User: The target is a tetratricopeptide repeat-containing protein from Chryseobacterium taichungense, possibly just one domain, and the binder is a nanobody.

Target sequence: MKNIPKLLVILILICCNSDKISEKSIDLNNKAVHSLRSDKYSEALKYSEEAILADNKNFQAYPIKAQVLIKQNRFHEAEETIQKQLKIKHDFAEGWTFKGLINSLKGDQIQANQDFERRSVQLFENKWKNNIHAYQAMIL

Starting nanobody: DVQLVESGGGLVQPGGSLRLSCAASESISSMPGMAWYRQGPGEQRELVAVILKGGITDYADSVKGRFTISRDNAKNMVYLLMSNLRPEDTAVYYCNRFPDAPWGQGTQVTVSS

This is the structural model for those sequences.
């Protein structure tokens, strides 16, 4: 089996990023991260929101927005932000980790543990045998 | 304000190991969580590992089974043991107090043959 050359792997990654996630969104999210590192939380929130507006499929911008919201004690908004991200990419590990962290900060350690184990879909599936609408609403 | 200082980064060959350290200026035992983040060249930052006050840990899928986060509350230290390193692990690594502390200065890890 031949190894894929590094240049071809780089070209594939560049192509996929250009086809799916706008460069403007990526640049705005990098500005959001820079603002967060500089303790400029209002700027970080603005840039992360602009990154999402530029391309709402940039799932990596949602944890940055959530982190600022958590800093401001806006836990319900932070959870909503992460839930939107999980609808876009349900197997994004950082999204599940943030969901668990938010629920832990809210005092719901049982839900937090389920989020860390990525079990919310599995537990919901086990409960929904007689409630298919609840299962469909849970699938992100 | 808590001060966080990362150390232990360096140049390592693929398959190698490193242990990152994070020294905190305050007690970490009362903090809700400590985390490691990384940002590679031209990449968006990502969460690598987290350890909660109760000792529960979680990891990015890309590092699960290879990286271990731990803490020493008596020394106010958080560690990231990285094994079986890959070129894709090349990044600046940051220790952070979740959720409201700023990121530290970071420590560079370079995995290159």
């Amino acid at each position: 089996m031949k190894n894929i050359p590094k240049l071809l792997v780089i070209l594939i990654l560049i192509c996929c990023n250009s086809d799916k996630i706008s460069e403007k969104s990526i640049d705005l999210n990098n500005k959001a991260v820079h603002s967060l590192r500089s303790d400029k939380y209002s700027e970080a929130l603005k840039y992360s929101e602009e990154a999402i507006l530029a391309d709402n499929k940039n799932f990596q911008a949602y944890p940055i927005k959530a982190q600022v919201l958590i800093k401001q004690n806006r836990f319900h908004e932070a959870e909503e932000t992460i839930q939107k991200q999980l609808k876009i990419k349900h197997d994004f590990a950082e999204g599940w980790t943030f969901k668990g962290l938010i629920n832990s900060l809210k005092g719901d350690q049982i839900q937090a543990n389920q989020d860390f184990e990525r079990r919310s879909v599995q537990l919901f599936e086990n409960k929904w045998k007689n409630n298919i609408h609840a299962y469909q609403a849970m699938i992100l | 304000d808590v001060q966080l200082v990362e150390s232990g980064g360096g140049l390592v060959q693929p398959g190698g190991s490193l242990r990152l350290s994070c020294a905190a200026s305050e007690s970490i035992s009362s903090m809700p969580g400590m985390a490691w983040y990384r940002q590679g060249p031209g990449e968006q930052r990502e969460l690598v590992a987290v350890i909660l006050k109760g000792g529960i840990t979680d990891y990015a899928d890309s590092v699960k089974g290879r990286f271990t986060i731990s803490r020493d509350n008596a020394k106010n230290m958080v560690y990231l043991l990285m094994s079986n390193l890959r070129p894709e692990d090349t990044a600046v690594y940051y220790c952070n107090r979740f959720p409201d502390a700023p990121w530290g200065q970071g420590t560079q890890v370079t995995v290159s043959s």

What is the site like?

Reply: It is mostly helical, mixing hydrophobic and polar side chains, and the nanobody meets it with framework and CDR residues. Numbering is sequential along each chain, with no antibody scheme. All structures and outcomes here are computed, not measured. Each mutant is compared with the template, the best design so far.

User: True or false: D58A+P99R weakens binding.

Reply: True, it is predicted to be far weaker. In the template, the binder's Asp58 in CDR2 grazes target Thr97, and its Pro99 in CDR3 rests on target Ile70. Arginine may suit that hydrophobic spot poorly, but the mutant has no reliable pose to inspect.

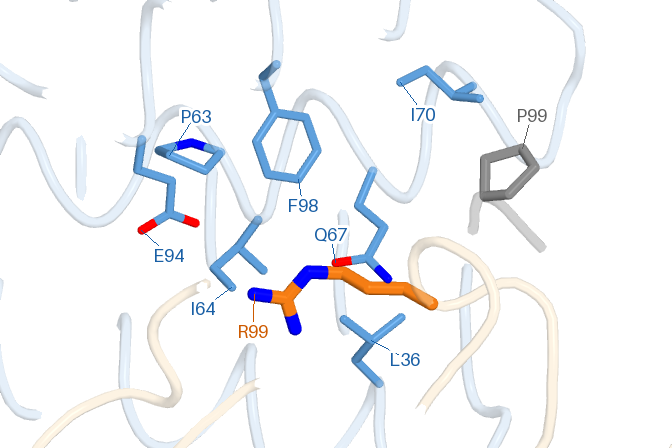
P99R overlaid on the template's pose near target Gln67 and Ile70, with the old side chain gray, the new one orange and target residues blue. Throughout, dashed lines are the polar contacts of just the one model drawn; the discussion ignores those that don't recur across predictions.

User: Which binds more strongly, P32V+I56T or the template?

Reply: The mutant is predicted to, and becomes the template. In the binder's CDR1, Val32 reaches target Leu105, whereas proline had no lasting contact. In CDR2, Thr56 only brushes target Phe116, which isoleucine lay against. The new hydrophobic contact may explain the gain, though neither mutation is tested alone.

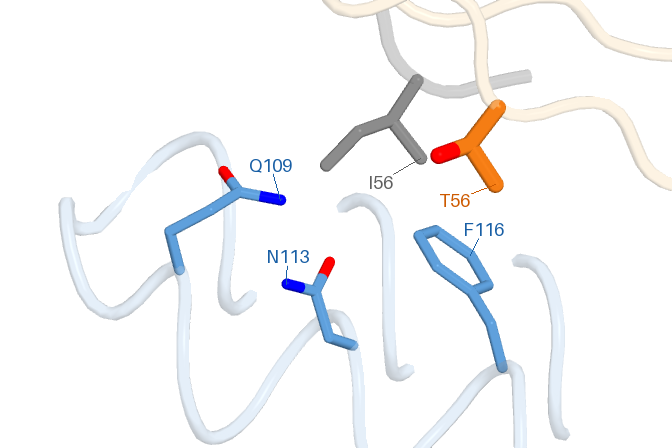
I56T beside target Asn113 and Phe116.

User: What does L52V+P102I do to binding?

Reply: Predicted binding becomes much weaker, with no credible pose. The template's Leu52 in CDR2 sits against target Phe116, while its Pro102 in CDR3 hardly meets target Arg37. Valine may be too short, though either mutation could be responsible.

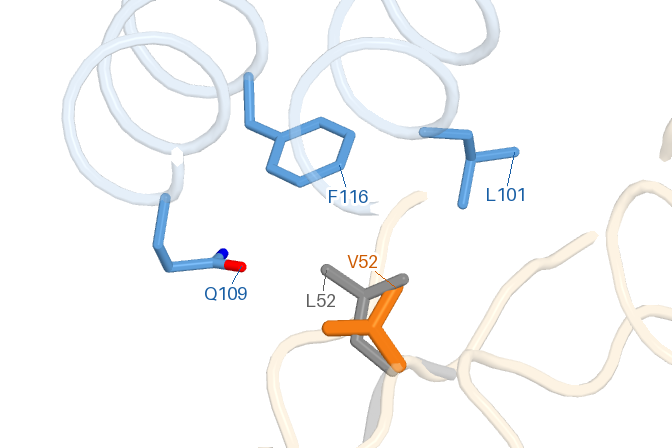
L52V overlaid on the template's pose near target Leu101 and Phe116.

User: Does D58V+A101K bind more tightly or more loosely?

Reply: Far more loosely in the prediction, which settles on no pose. The template's Asp58 hydrogen-bonds to target Thr97 and forms a salt bridge with target Arg119, and valine can do neither. Lysine also brings a long, charged chain to where the binder's Ala101 in CDR3 touches target Leu36.

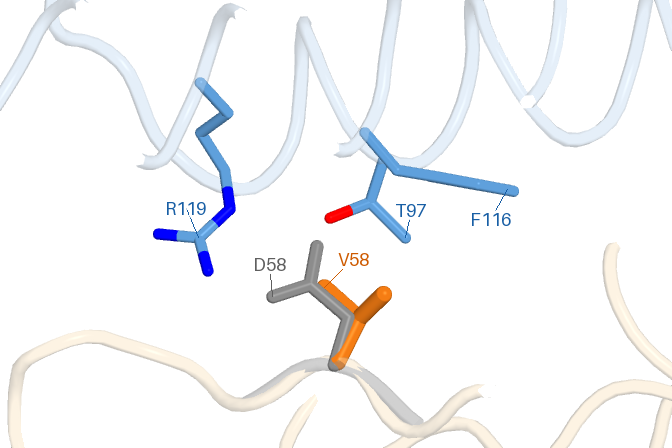
D58V overlaid on the template's pose near target Thr97 and Arg119.

User: True or false: N96Y+P99Y makes a weaker binder.

Reply: True, much weaker as modelled. Binder residue 96 in CDR3 skims target Gln67 either way, while Tyr99 keeps proline's contact with target Leu105 but loses Ile70. The pose shifts and binder Val50 leaves target Thr97, suggesting that the added bulk fits badly.

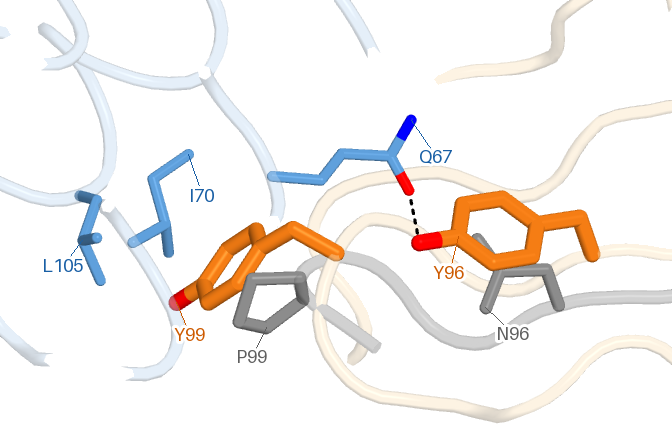
N96Y+P99Y with target Gln67, Ile70 and Leu105.

User: How does D58A+F98P rank against the template?

Reply: The template is predicted to bind far more strongly, and the mutant finds no convincing pose. The binder's Phe98 in CDR3 nestles among the target's Ile70, Phe98, Leu101 and Leu105. Proline probably cannot fill that hydrophobic patch, and Ala58 also gives up the salt bridge.

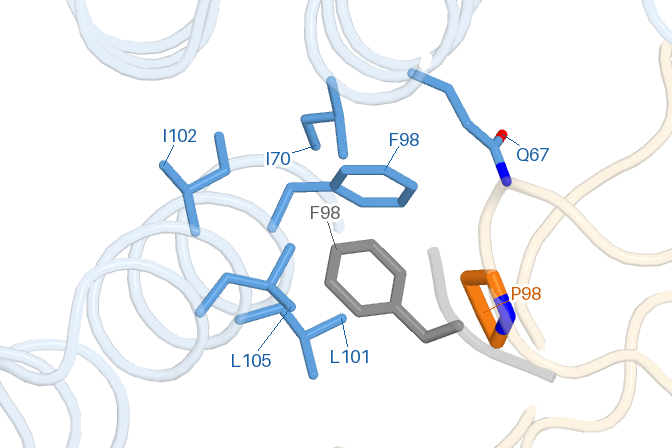
F98P overlaid on the template's pose near target Ile70, Phe98, Leu101 and Leu105.

User: What consequence does P99I+A101Y have?

Reply: Computed binding falls sharply. The binder's Ile99 loses proline's contacts with target Ile70 and Leu105, merely grazing Lys71. Its Tyr101 lies on target Gln67, whereas alanine met Leu36, and its framework Arg45 loses a salt bridge to target Glu94. The larger side chains may unsettle CDR3.

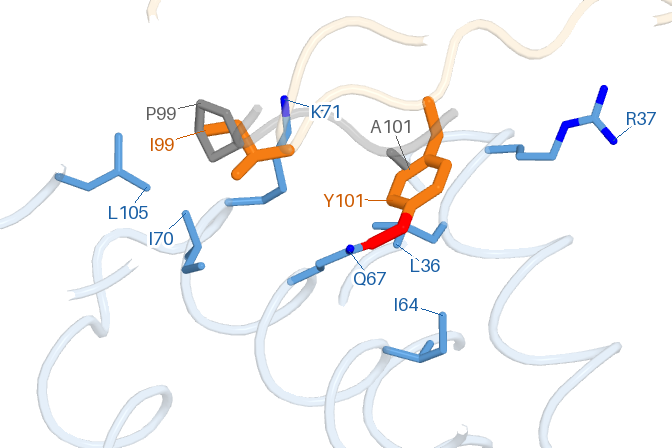
P99I+A101Y with target Leu36, Gln67, Ile70 and Lys71.

User: Is F98S+A101P tighter or looser than the template?

Reply: It is expected to be much looser, and no dependable pose emerges. Small, polar serine is a poor substitute for the binder's Phe98 on the hydrophobic patch. Proline may also constrain the backbone where binder Ala101 meets target Leu36.

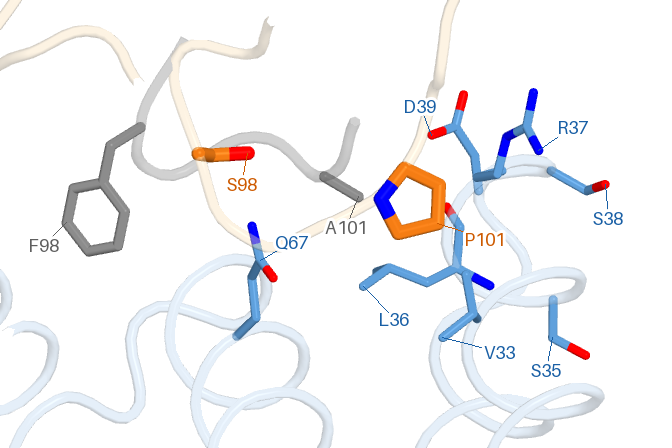
F98S+A101P overlaid on the template's pose near target Leu36, Arg37 and Gln67.

User: True or false: F98V alone weakens binding.

Reply: True, predicted binding is weaker. The binder's Val98 still touches target Phe98 and Leu101 but loses Ile70 and Leu105. Valine seems too short here, and a new hydrogen bond from binder Tyr37 to target Glu94 does not make up for it.

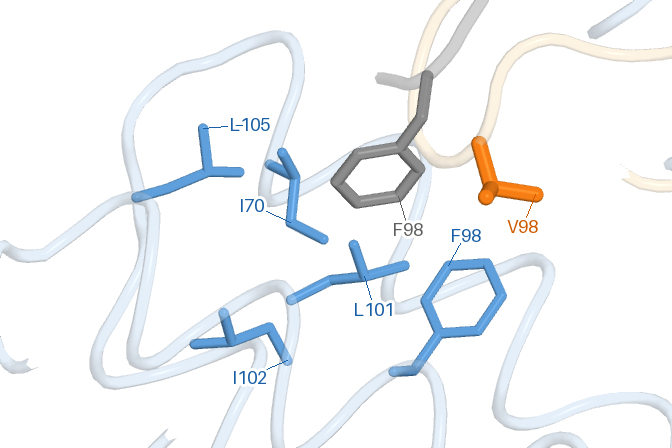
F98V with target Ile70, Phe98, Leu101 and Leu105.

User: Which ranks higher, L52M or the template?

Reply: The mutant appears stronger in the prediction and becomes the template. The binder's Met52 keeps leucine's contact with target Phe116 and adds Thr97, probably because its longer, flexible chain reaches further. The pose shifts, bringing binder Pro99 onto target Phe98 and taking binder Arg45 off target Ile64.

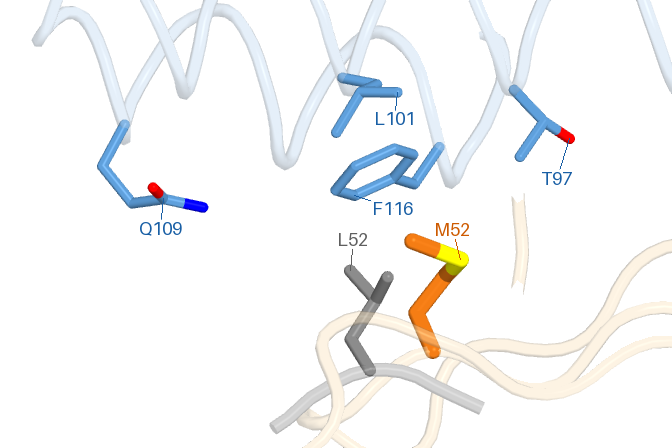
L52M with target Thr97, Leu101 and Phe116.

User: How does T56I+F98L affect binding?

Reply: Predicted binding strengthens, so both mutations carry forward. The binder's restored Ile56 adds target Asn113 to threonine's contacts with Phe116 and Glu117. Its Leu98 gives up target Thr97 but holds Phe98 and Leu101, and its Tyr37 gains a hydrogen bond to target Glu94. Leucine appears large enough for the patch, although the credit cannot be divided.

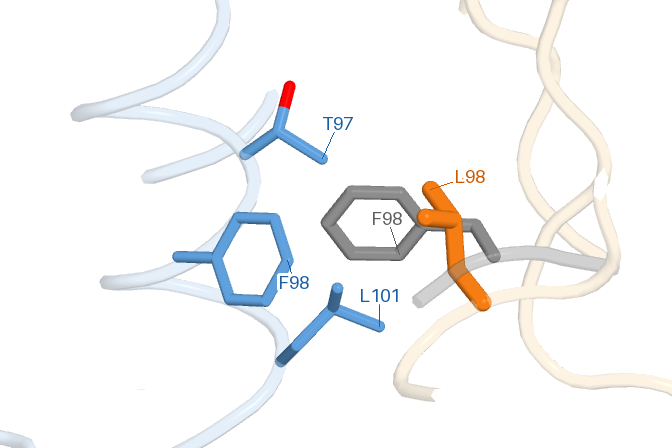
F98L with target Thr97, Phe98 and Leu101.

User: Does M52L+D58A tighten or loosen binding?

Reply: It loosens modelled binding greatly, and the nanobody docks differently. Binder residue 52 trades target Phe116 for Gln67 while keeping Leu101. Its Ala58 lands on target Leu105, whereas aspartate paired with Arg118. That salt bridge may help orient the binder.

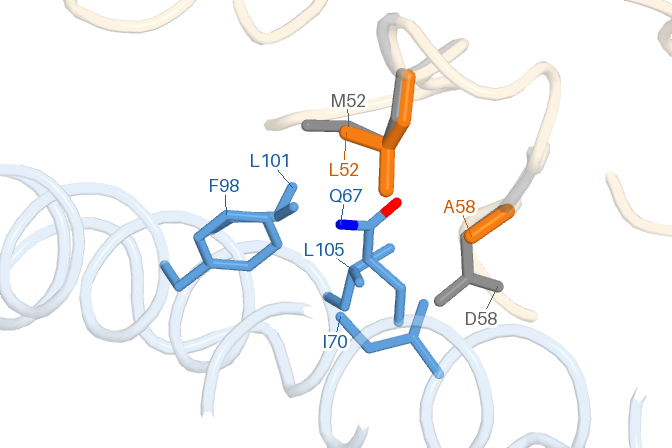
M52L+D58A near target Gln67, Leu101 and Leu105, with the old binder overlaid on the new pose.

User: True or false: S30K+I56S lowers affinity.

Reply: False, predicted affinity barely shifts, and the template stays. Binder residue 30 in CDR1 makes no stable contact either way. Ser56 swaps isoleucine's packing for a hydrogen bond to target Glu117, which may compensate. The binder's Asp58 switches its salt bridge from target Arg118 to Arg119.

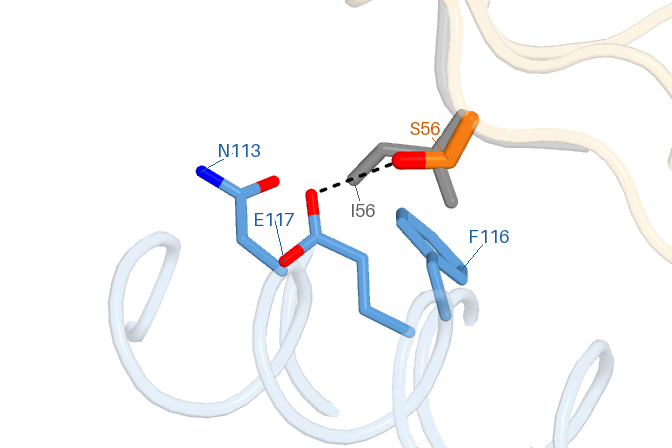
I56S with target Asn113, Phe116 and Glu117.

User: Where does Y59G+L98Y rank against the template?

Reply: Far below it in predicted binding. The binder's Tyr98 leaves target Phe98 and Leu101 for Glu94 and Thr97, hydrogen-bonding to the Glu94 backbone, and the pose shifts. Since phenylalanine fits the patch, the hydroxyl may be the problem. However, Gly59 also removes CDR2's light contacts with target Ala93 and Arg118 and could loosen the backbone.

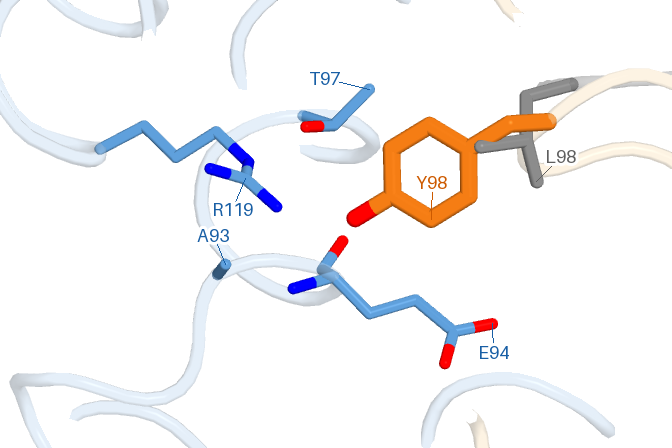
L98Y near target Glu94 and Thr97, with the old binder overlaid on the new pose.

User: What follows from V32I+D58S?

Reply: Much weaker predicted binding, in a different pose. Binder residue 32 moves from target Leu101 to Glu94 and Thr97. Ser58 cannot keep the salt bridge to target Arg118, and instead hydrogen-bonds to target Ser104 and the Leu105 backbone. Losing the charge is a plausible cause, though the larger Ile32 may contribute.

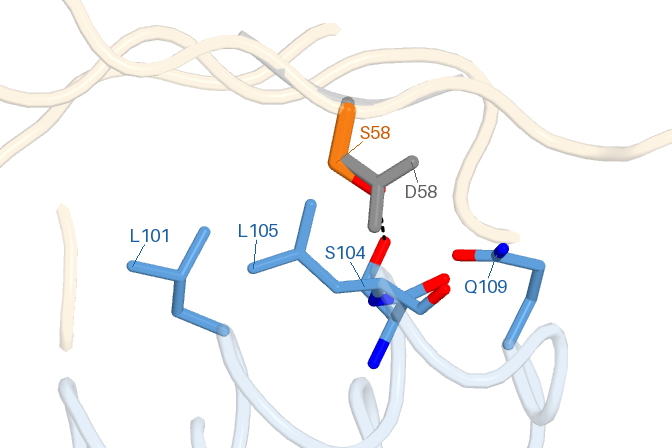
D58S near target Ser104 and Leu105, with the old binder overlaid on the new pose.

User: Does P99Y alone bind more tightly or more loosely?

Reply: Far more loosely, by prediction. The template's Pro99 rests on target Ile70, and its backbone hydrogen-bonds to target Gln67. Tyrosine loses both and meets target Leu101, while the shifted pose costs the binder contacts at Leu47, Met52 and Ile56. Proline's compact ring probably shapes CDR3 to fit.

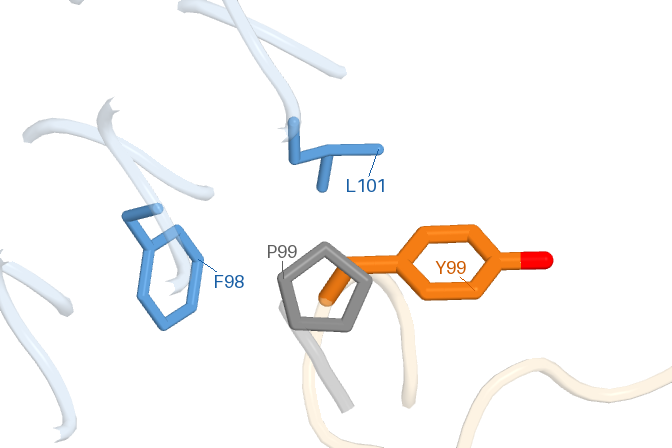
P99Y near target Phe98 and Leu101, with the old binder overlaid on the new pose.

User: True or false: I56S+D100Q weakens binding.

Reply: True, it is predicted to be far weaker, with no trustworthy pose. Ser56 replaces the isoleucine that lies on target Asn113, Phe116 and Glu117, but it was tolerated alongside S30K. Suspicion therefore falls on the binder's neutral Gln100 in CDR3, which cannot form aspartate's salt bridge with target Lys71.

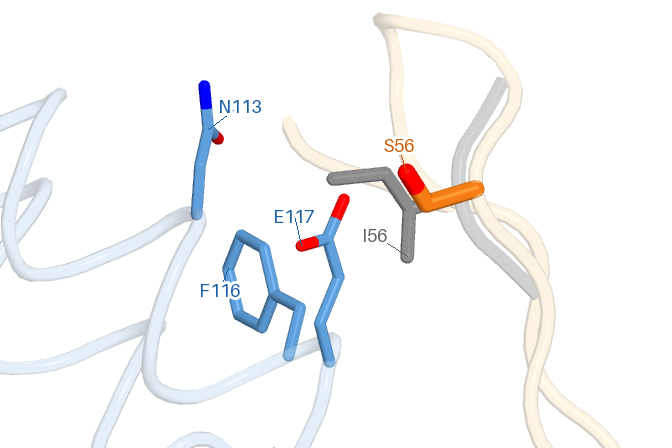
I56S overlaid on the template's pose near target Asn113, Phe116 and Glu117.

User: Which design is best overall?

Reply: The one carrying P32V+L52M+F98L, with binder position 56 back at isoleucine. It is predicted to bind far better than the starting nanobody, with a confidently modelled interface.

Final sequence: DVQLVESGGGLVQPGGSLRLSCAASESISSMVGMAWYRQGPGEQRELVAVIMKGGITDYADSVKGRFTISRDNAKNMVYLLMSNLRPEDTAVYYCNRLPDAPWGQGTQVTVSS

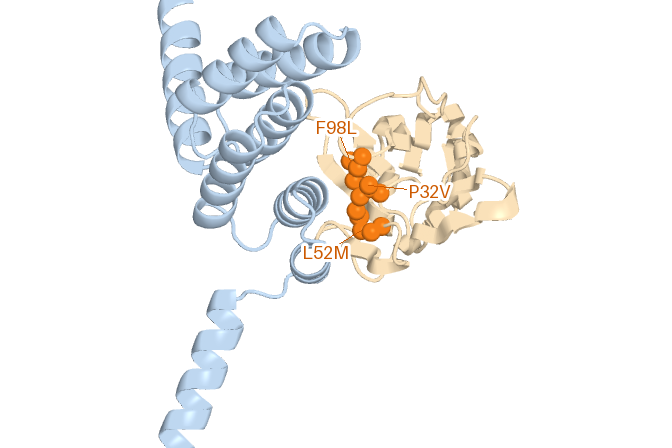
The final complex, with the target pale blue, the binder pale orange and side chains that differ from the start as orange spheres.

User: What does this target want from a binder?

Reply: The predictions favor hydrophobic side chains of sufficient reach on the target's Phe98, Leu101 and Phe116: leucine or phenylalanine at binder position 98, methionine at 52 and probably valine at 32. They also favor binder Pro99 against target Ile70. Binder position 56 is more forgiving, accepting isoleucine, threonine or serine.

Around this core, they favor binder Asp58 facing target Arg118 or Arg119, and binder Asp100 facing target Lys71. Every mutant lacking either charge fares much worse, though each carries a second mutation. The binder's framework, never varied, adds hydrogen bonds from Tyr37, Gln44 and Arg45 to target Glu94, Asn29 and Gln67, respectively.

The predictions argue against short or polar side chains at binder position 98, bulky replacements for its Pro99, and neutralizing either aspartate.